# Nanobody mutations at the XerD core-binding domain

The target was the core-binding domain of the tyrosine recombinase XerD from Chlamydia pneumoniae.

Target sequence: QFHTTILEQFSLFLSVDRGLCQQSIAAYRQDISSFLTISAISSPQDISQNSVYIFAEELYRRKEAETTLARRLIALKVFFLFLK

Starting nanobody, numbered sequentially along the chain: QVQLQESGGGLVQAGGSLRLSCAASGRTSSIDFMGWYRQAPGKEREFVATITGTGPAWYADSVKGRFTISRDNAKNTVYLQMNSLKPEDTAVYYCAAFNLFGLGDLTSPAAIYDYWGQGTQVTVSS

Folding the sequences together gives this model.
């Protein structure tokens, strides 16, 4: 429930405040959904440097390319701007 | 604020080795990832290697198997061991650092890096 609610709020922020198209919003939403799931985030207080390392370690285990890592880190920075 | 200082560049014959170092100083606890990029004359800056604080590392395909990135957290220093060097590796090598909460330009993948060093020249002669 937290994931669904926060992802909908983030999608609205991307649409209204950032003016992004639906394809870009979908990509960002997928990246953040992956982060929330992999790092087991159930509230904003679970977000930390360690949760980012857990995410990166899983991407490494899955053999994801550096370009995928970079894109998802950009999405995290945008998500953290939204959480402010 | 974080400052990054590269060292270890120079002139080397093809097939040789060099080890680059990048020492971080200042608020180093804000650094989540460190890495290396390079820029040859007339070309765009390109990714070489990156490493997390916990050890996982990624490499560009062009350097896999020849270059190794490592990190000494006690010294806040990253290293790039470059073996089997080729003339195509000739470039200025830049150290970069990522801070999750940094607010750099978010419109470009290269823009996620909040701190950059001044660069060190690596020249590989044939």
């Amino acid at each position: 429930q937290f994931h669904t609610t926060i992802l909908e709020q983030f999608s609205l922020f991307l649409s209204v405040d950032r003016g992004l198209c639906q394809q870009s919003i979908a990509a960002y939403r997928q990246d953040i959904s992956s982060f929330l799931t992999i790092s087991a985030i159930s509230s904003p207080q679970d977000i930390s440097q360690n949760s980012v390392y857990i995410f990166a370690e899983e991407l490494y285990r899955r053999k994801e390319a550096e370009t995928t890592l970079a894109r998802r880190l950009i999405a995290l920075k945008v998500f953290f701007l939204f959480l402010k | 604020q974080v400052q990054l200082q590269e060292s270890g560049g120079g002139l080397v014959q093809a097939g040789g080795s060099l080890r680059l170092s990048c020492a971080a100083s200042g608020r180093t606890s804000s650094i989540d990832f460190m890495g290396w990029y390079r820029q040859a004359p007339g070309k765009e800056r390109e990714f070489v290697a990156t490493i997390t604080g916990t050890g996982p590392a990624w490499y560009a395909d062009s350097v896999k198997g020849r270059f190794t990135i490592s990190r000494d957290n006690a010294k806040n220093t990253v290293y790039l061991q470059m073996n089997s060097l080729k003339p195509e590796d000739t470039a200025v090598y830049y150290c970069a650092a990522f801070n999750l909460f940094g607010l750099g330009d978010l419109t470009s993948p290269a823009a996620i890096y909040d701190y950059w060093g001044q660069g060190t020249q690596v020249t590989v002669s044939s």

Nothing was measured at the bench; all structures and effects on binding were computed predictions.

## Step 1: L103G

Consider L103G in CDR3. Relative to the starting nanobody, the first template, predicted affinity was neither raised nor lowered. The leucine only grazed target K84 and the glycine only grazed target K77, so there was probably little to lose. The template stayed.

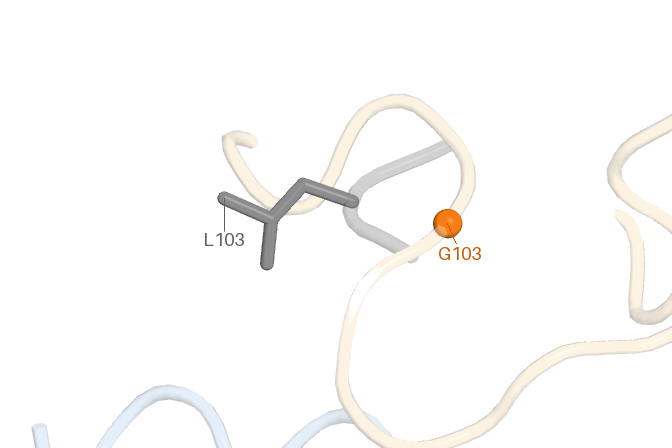
L103G, with the old binder laid onto the new pose, the old side chain gray and the new orange; target residues, blue in close-ups, are too distant to appear here. Dashes in these pictures mark polar contacts in a single prediction; only those that persist from model to model count as bonds in the text.

## Step 2: F33I

The F33I variant looked like neither a better nor a worse predicted binder than the template, and was not kept. In CDR1, phenylalanine lay against target Y53, A56, L69 and L73, whereas isoleucine reached only L73. Binder L106 and I112 also lost interactions with target K77. The contacts did not explain why these losses were tolerated.

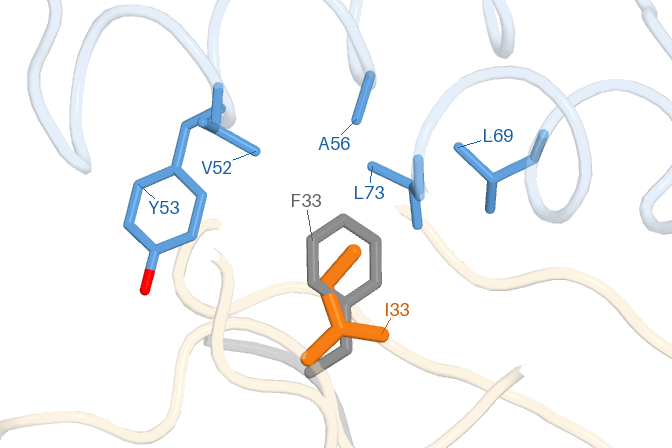
F33I beside target V52, Y53, A56, L69 and L73.

## Step 3: W58M

For W58M, predicted binding was far weaker than that of the template, which was retained. This CDR2 tryptophan rested against target A56, Y60, E66 and L69 and hydrogen-bonded to the backbone of E64. The variant could not be placed reliably, but methionine lacks both the broad ring and its NH donor, a plausible reason for the drop.

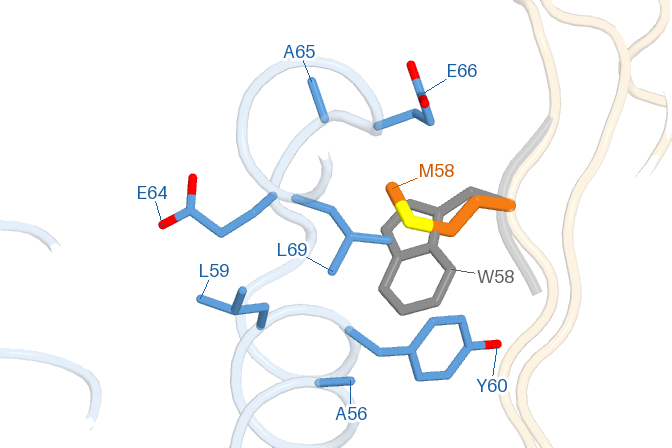
W58M laid onto the earlier pose, near target A56, Y60, E64, E66 and L69.

## Step 4: W58L, F98I, F101V

With the template as the baseline, W58L, F98I and F101V together sharply lowered predicted affinity and were discarded. Besides the tryptophan, they removed CDR3 rings: F98 had touched target L73 and K77, and F101 target F80. No dependable pose emerged. The smaller side chains may have covered too little surface, though no single mutation could be blamed.

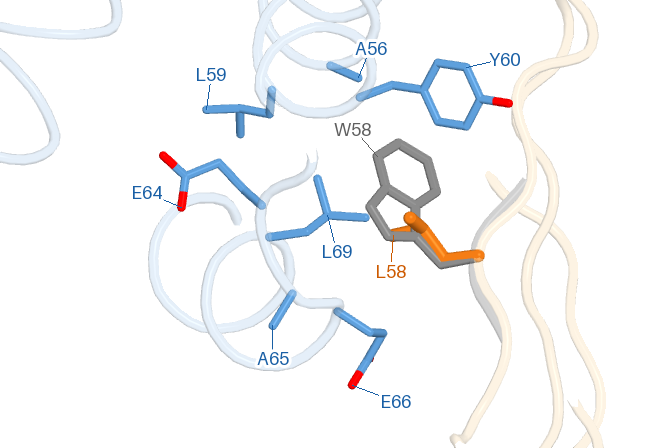
W58L laid onto the earlier pose, near target A56, Y60, E64, E66 and L69.

## Step 5: F33S, G53R, L106E

Consider F33S, G53R and L106E. Predicted affinity fell far below that of the template, so none was kept. Serine held none of F33's target contacts steadily. In CDR3, L106 had leaned on target K77, while glutamate merely brushed target R18. The CDR2 arginine gained packing and a hydrogen bond with target Y53, apparently too little to offset the lost hydrophobic contact.

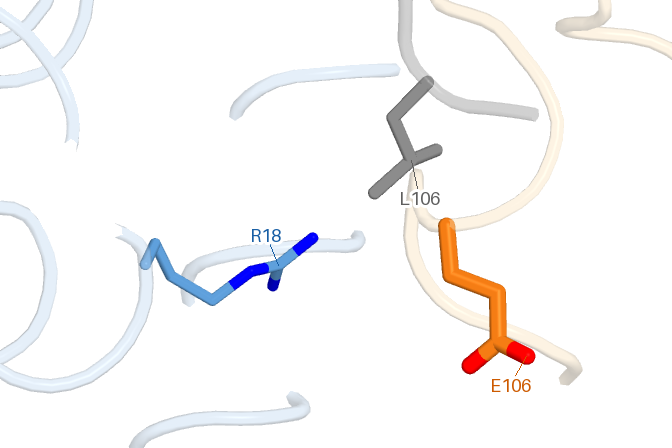
L106E near target R18, with the old binder laid onto the new pose.

## Step 6: W58F

The W58F variant looked like a far worse binder than the template in the prediction, and was set aside. Phenylalanine still met target Y60 and L69, but lost A56, E66 and the hydrogen bond to the E64 backbone. An aromatic ring alone thus seemed insufficient: tryptophan's size, its donor or both probably mattered.

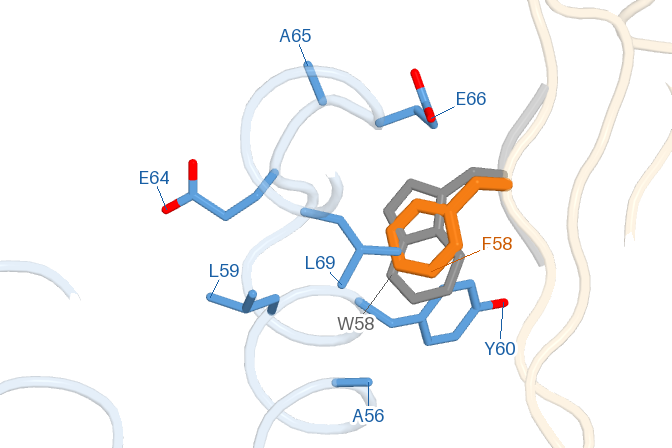
W58F among target A56, Y60, E64, E66 and L69.

## Step 7: G102K, L103G, I112L

For the CDR3 combination G102K, L103G and I112L, predicted binding was stronger than the template's. L112 preserved isoleucine's contacts with target A70, L73 and I74 and its backbone hydrogen bond to K77, and added packing against K77. Binder K102 and G103 only skimmed the target. Elsewhere, binder L100 gained target L73, while F33 lost target L69 and F98 lost target K77.

Leucine's different branching may have suited this helix, but its effect was not isolated. This variant became the template.

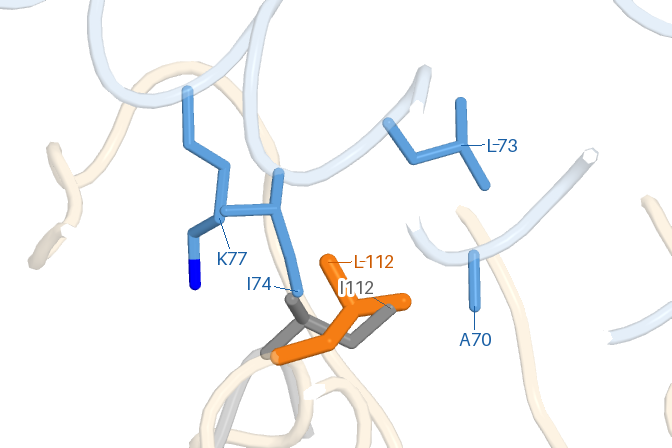
I112L against target A70, L73, I74 and K77.

## Step 8: F101A, L112Y, D114E

Against the new baseline, F101A, L112Y and D114E greatly lowered predicted affinity and were rejected. In the template, F101 had covered target I47, S48, Q49 and F80, L112 had fitted against the helix bearing target K77, and D114 had formed a salt bridge with that lysine. With no trustworthy pose for the variant, lost packing, crowding and a displaced charge all remained possible causes.

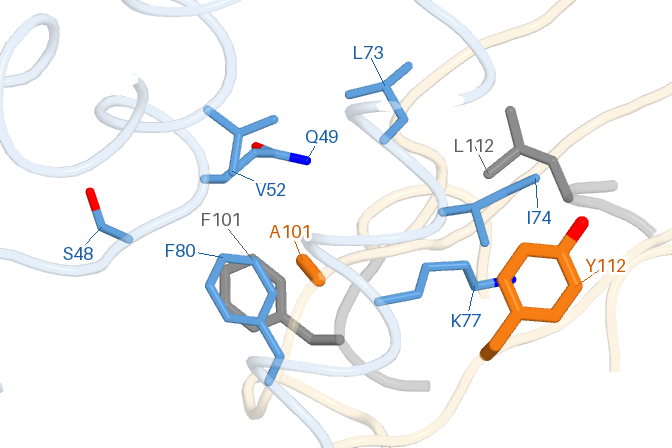
F101A and L112Y laid onto the earlier pose, near target Q49, L73, I74, K77 and F80.

## Step 9: L106V

Consider L106V. Relative to the template, predicted affinity was raised. Leucine had lain against target V78 in this template; the shorter valine met target I74 and K77. Backbone hydrogen bonds appeared from binder K102 to target K84 and between binder G104 and target K77, although some packing elsewhere was lost. A compact hydrophobic residue may have let CDR3 settle better along the helix. The mutation was carried forward.

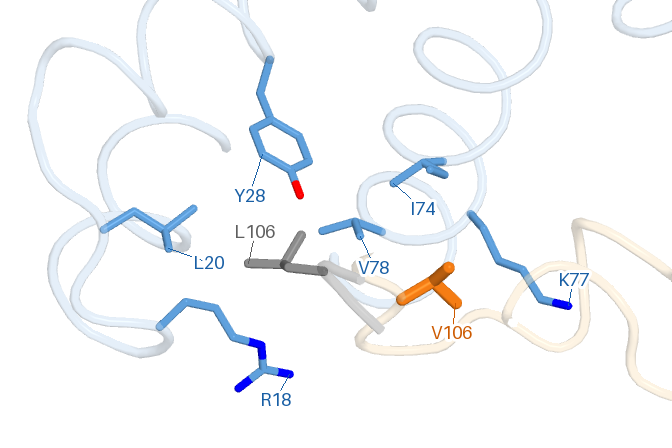
L106V with target R18, Y28, I74, K77 and V78.

## Step 10: K102R

The K102R variant looked no better and no worse than the template in predicted binding. Both residues hydrogen-bonded to target K84 through the backbone, which probably made the choice between positive side chains unimportant. Lysine stayed.

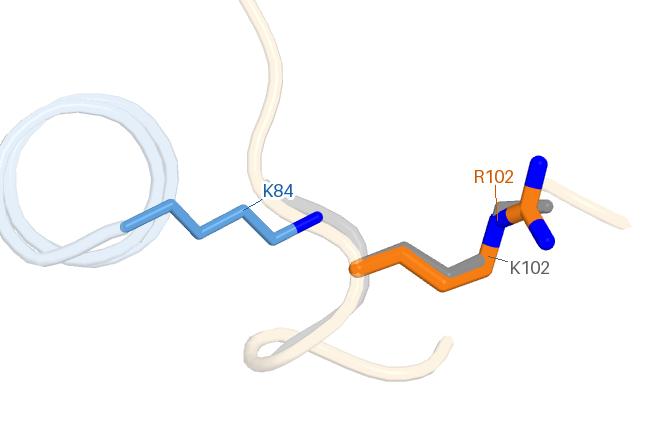
K102R beside target K84.

## Step 11: I31Y, W58V, G103R

For I31Y, W58V and G103R together, computed binding was far weaker than the template's, and none was adopted. CDR1 position 31 lost its backbone hydrogen bond to target Q49. V58 still touched target Y60, E66 and L69, but lost A56 and the bond to E64, while R103 gained packing with target L81. The result fitted a need for tryptophan at 58 without isolating it.

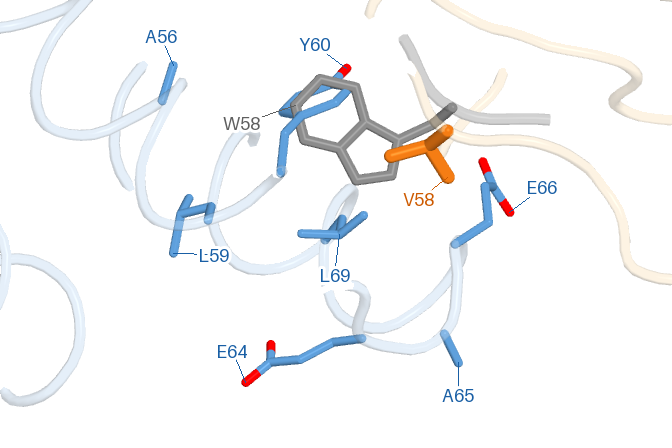
W58V among target A56, Y60, E64, E66 and L69.

## Step 12: N99D

With the template as the baseline, N99D left predicted affinity about level. Either CDR3 residue made only glancing contact with target K77, so the added negative charge seemed poorly placed for a salt bridge. Asparagine was retained.

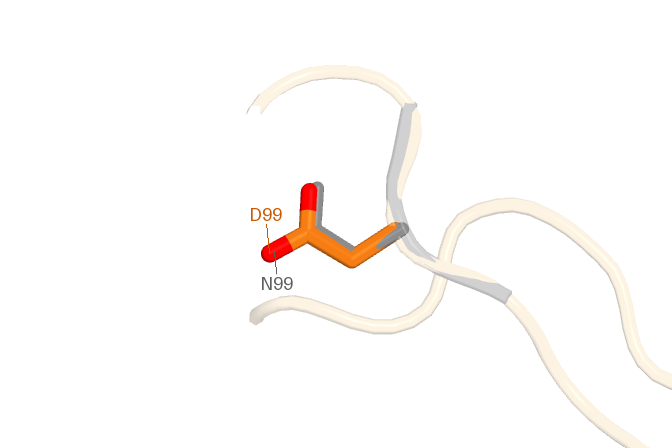
N99D, with no target residue near enough to be drawn.

## Step 13: F101W

Consider F101W. Predicted affinity neither rose nor fell appreciably, and the template was unchanged. Phenylalanine contacted target S48, Q49, V52 and F80. Tryptophan kept F80 and exchanged the others for target I47 and a backbone hydrogen bond to K84, so gains and losses may have balanced.

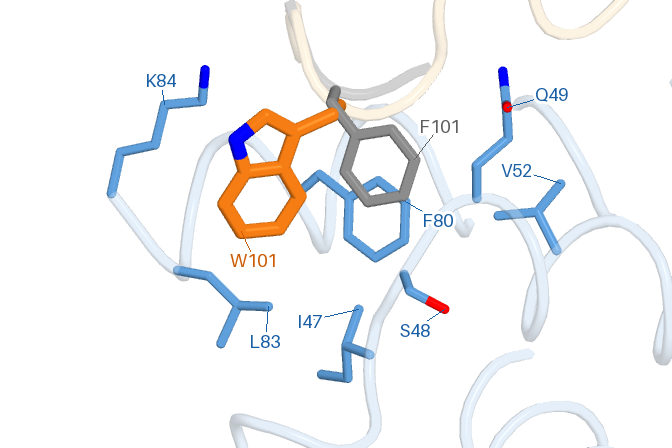
F101W with target I47, S48, Q49, V52, F80 and K84.

## Step 14: D32S, W58F, G103A

The variant with D32S, W58F and G103A looked like a worse predicted binder than the template and was dropped. In CDR1, S32 maintained a hydrogen bond to target Q49 and added a backbone bond to Y53; binder A103 remained peripheral. F58 touched target L59, Y60, E66 and L69, but lost A56 and the bond to E64. CDR3 also lost backbone hydrogen bonds, only partly replaced. The contacts left unclear why the penalty was milder than for W58F alone in the earlier template.

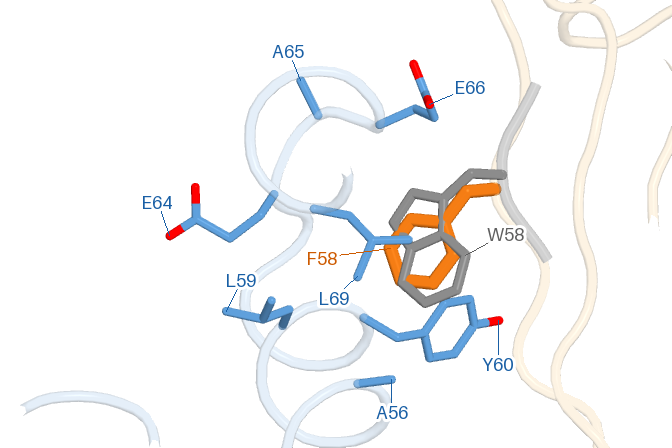
W58F among target A56, L59, Y60, E64, E66 and L69.

## Step 15: F98L

For F98L, predicted binding was stronger than that of the template. Phenylalanine had rested on target L73, whereas leucine lay against target K77. Binder W58 gained target L59, and binder L112 regained target A70 while losing its packing with K77. The smaller side chain may have helped its neighbours fit. This variant became the template.

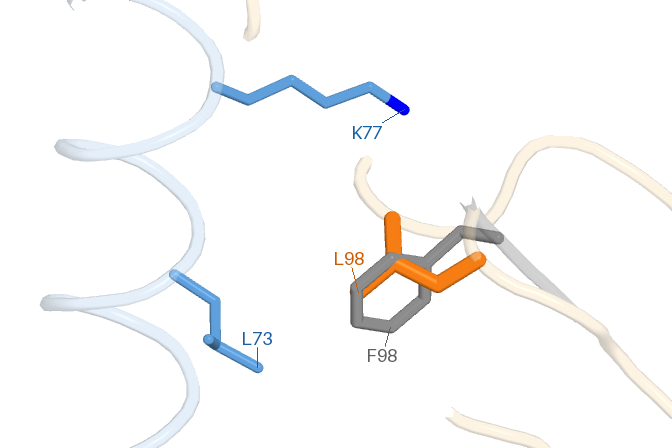
F98L beside target L73 and K77.

## Step 16: L100I, G103I, L112Q

Against that baseline, L100I, G103I and L112Q lowered predicted affinity and were not kept. I100 retained leucine's contacts with target V52, L73, L76, K77 and F80, and I103 added packing with target L81 and K84. Q112, however, lost target A70 and L73, and binder G104 lost its backbone bond to target K77. A polar residue on a hydrophobic patch, or a stiffer loop without glycine, could have been responsible.

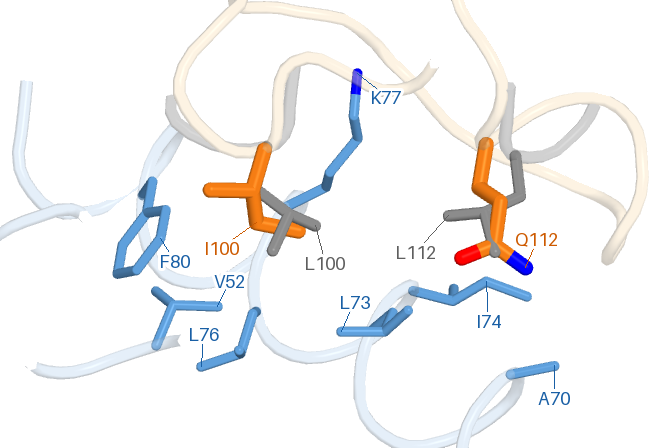
L100I and L112Q with target V52, A70, L73, I74, L76, K77 and F80.

## What the predictions favored

The best design came from step 15 and carried F98L, G102K, L103G, L106V and I112L. Its predicted binding was far better than that of the starting nanobody, and its interface was modelled with confidence.

Final sequence: QVQLQESGGGLVQAGGSLRLSCAASGRTSSIDFMGWYRQAPGKEREFVATITGTGPAWYADSVKGRFTISRDNAKNTVYLQMNSLKPEDTAVYYCAALNLFKGGDVTSPAALYDYWGQGTQVTVSS

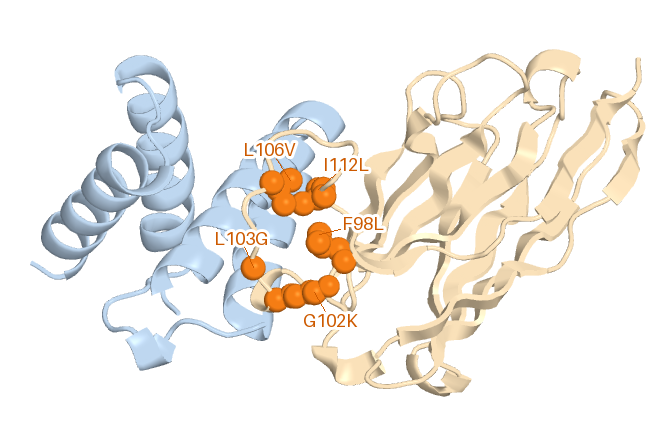
The final complex, with the target pale blue, the binder pale orange and side chains that differ from the start as orange spheres.

Most clearly, the predictions favored tryptophan at binder position 58, spanning the target surface around Y60 and L69 and bonding to the E64 backbone. Every variant lacking it fared worse.

Along the target helix from A70 to F80, they favored aliphatic CDR3 side chains: leucine at 98 and valine at 106, each tested alone, and leucines at 100 and 112, supported only by contacts and combined mutations. Either phenylalanine or tryptophan served at 101. The best design also kept binder D114 paired with target K77, D105 with target R18, and CDR1 hydrogen-bonded to target Q49, although none of these was tested separately.

Binder positions 33, 99, 102 and 103 each tolerated the single substitution tried. The predictions argued against replacing W58 and, less directly, against polar residues at 33, 106 or 112 and small ones at 101.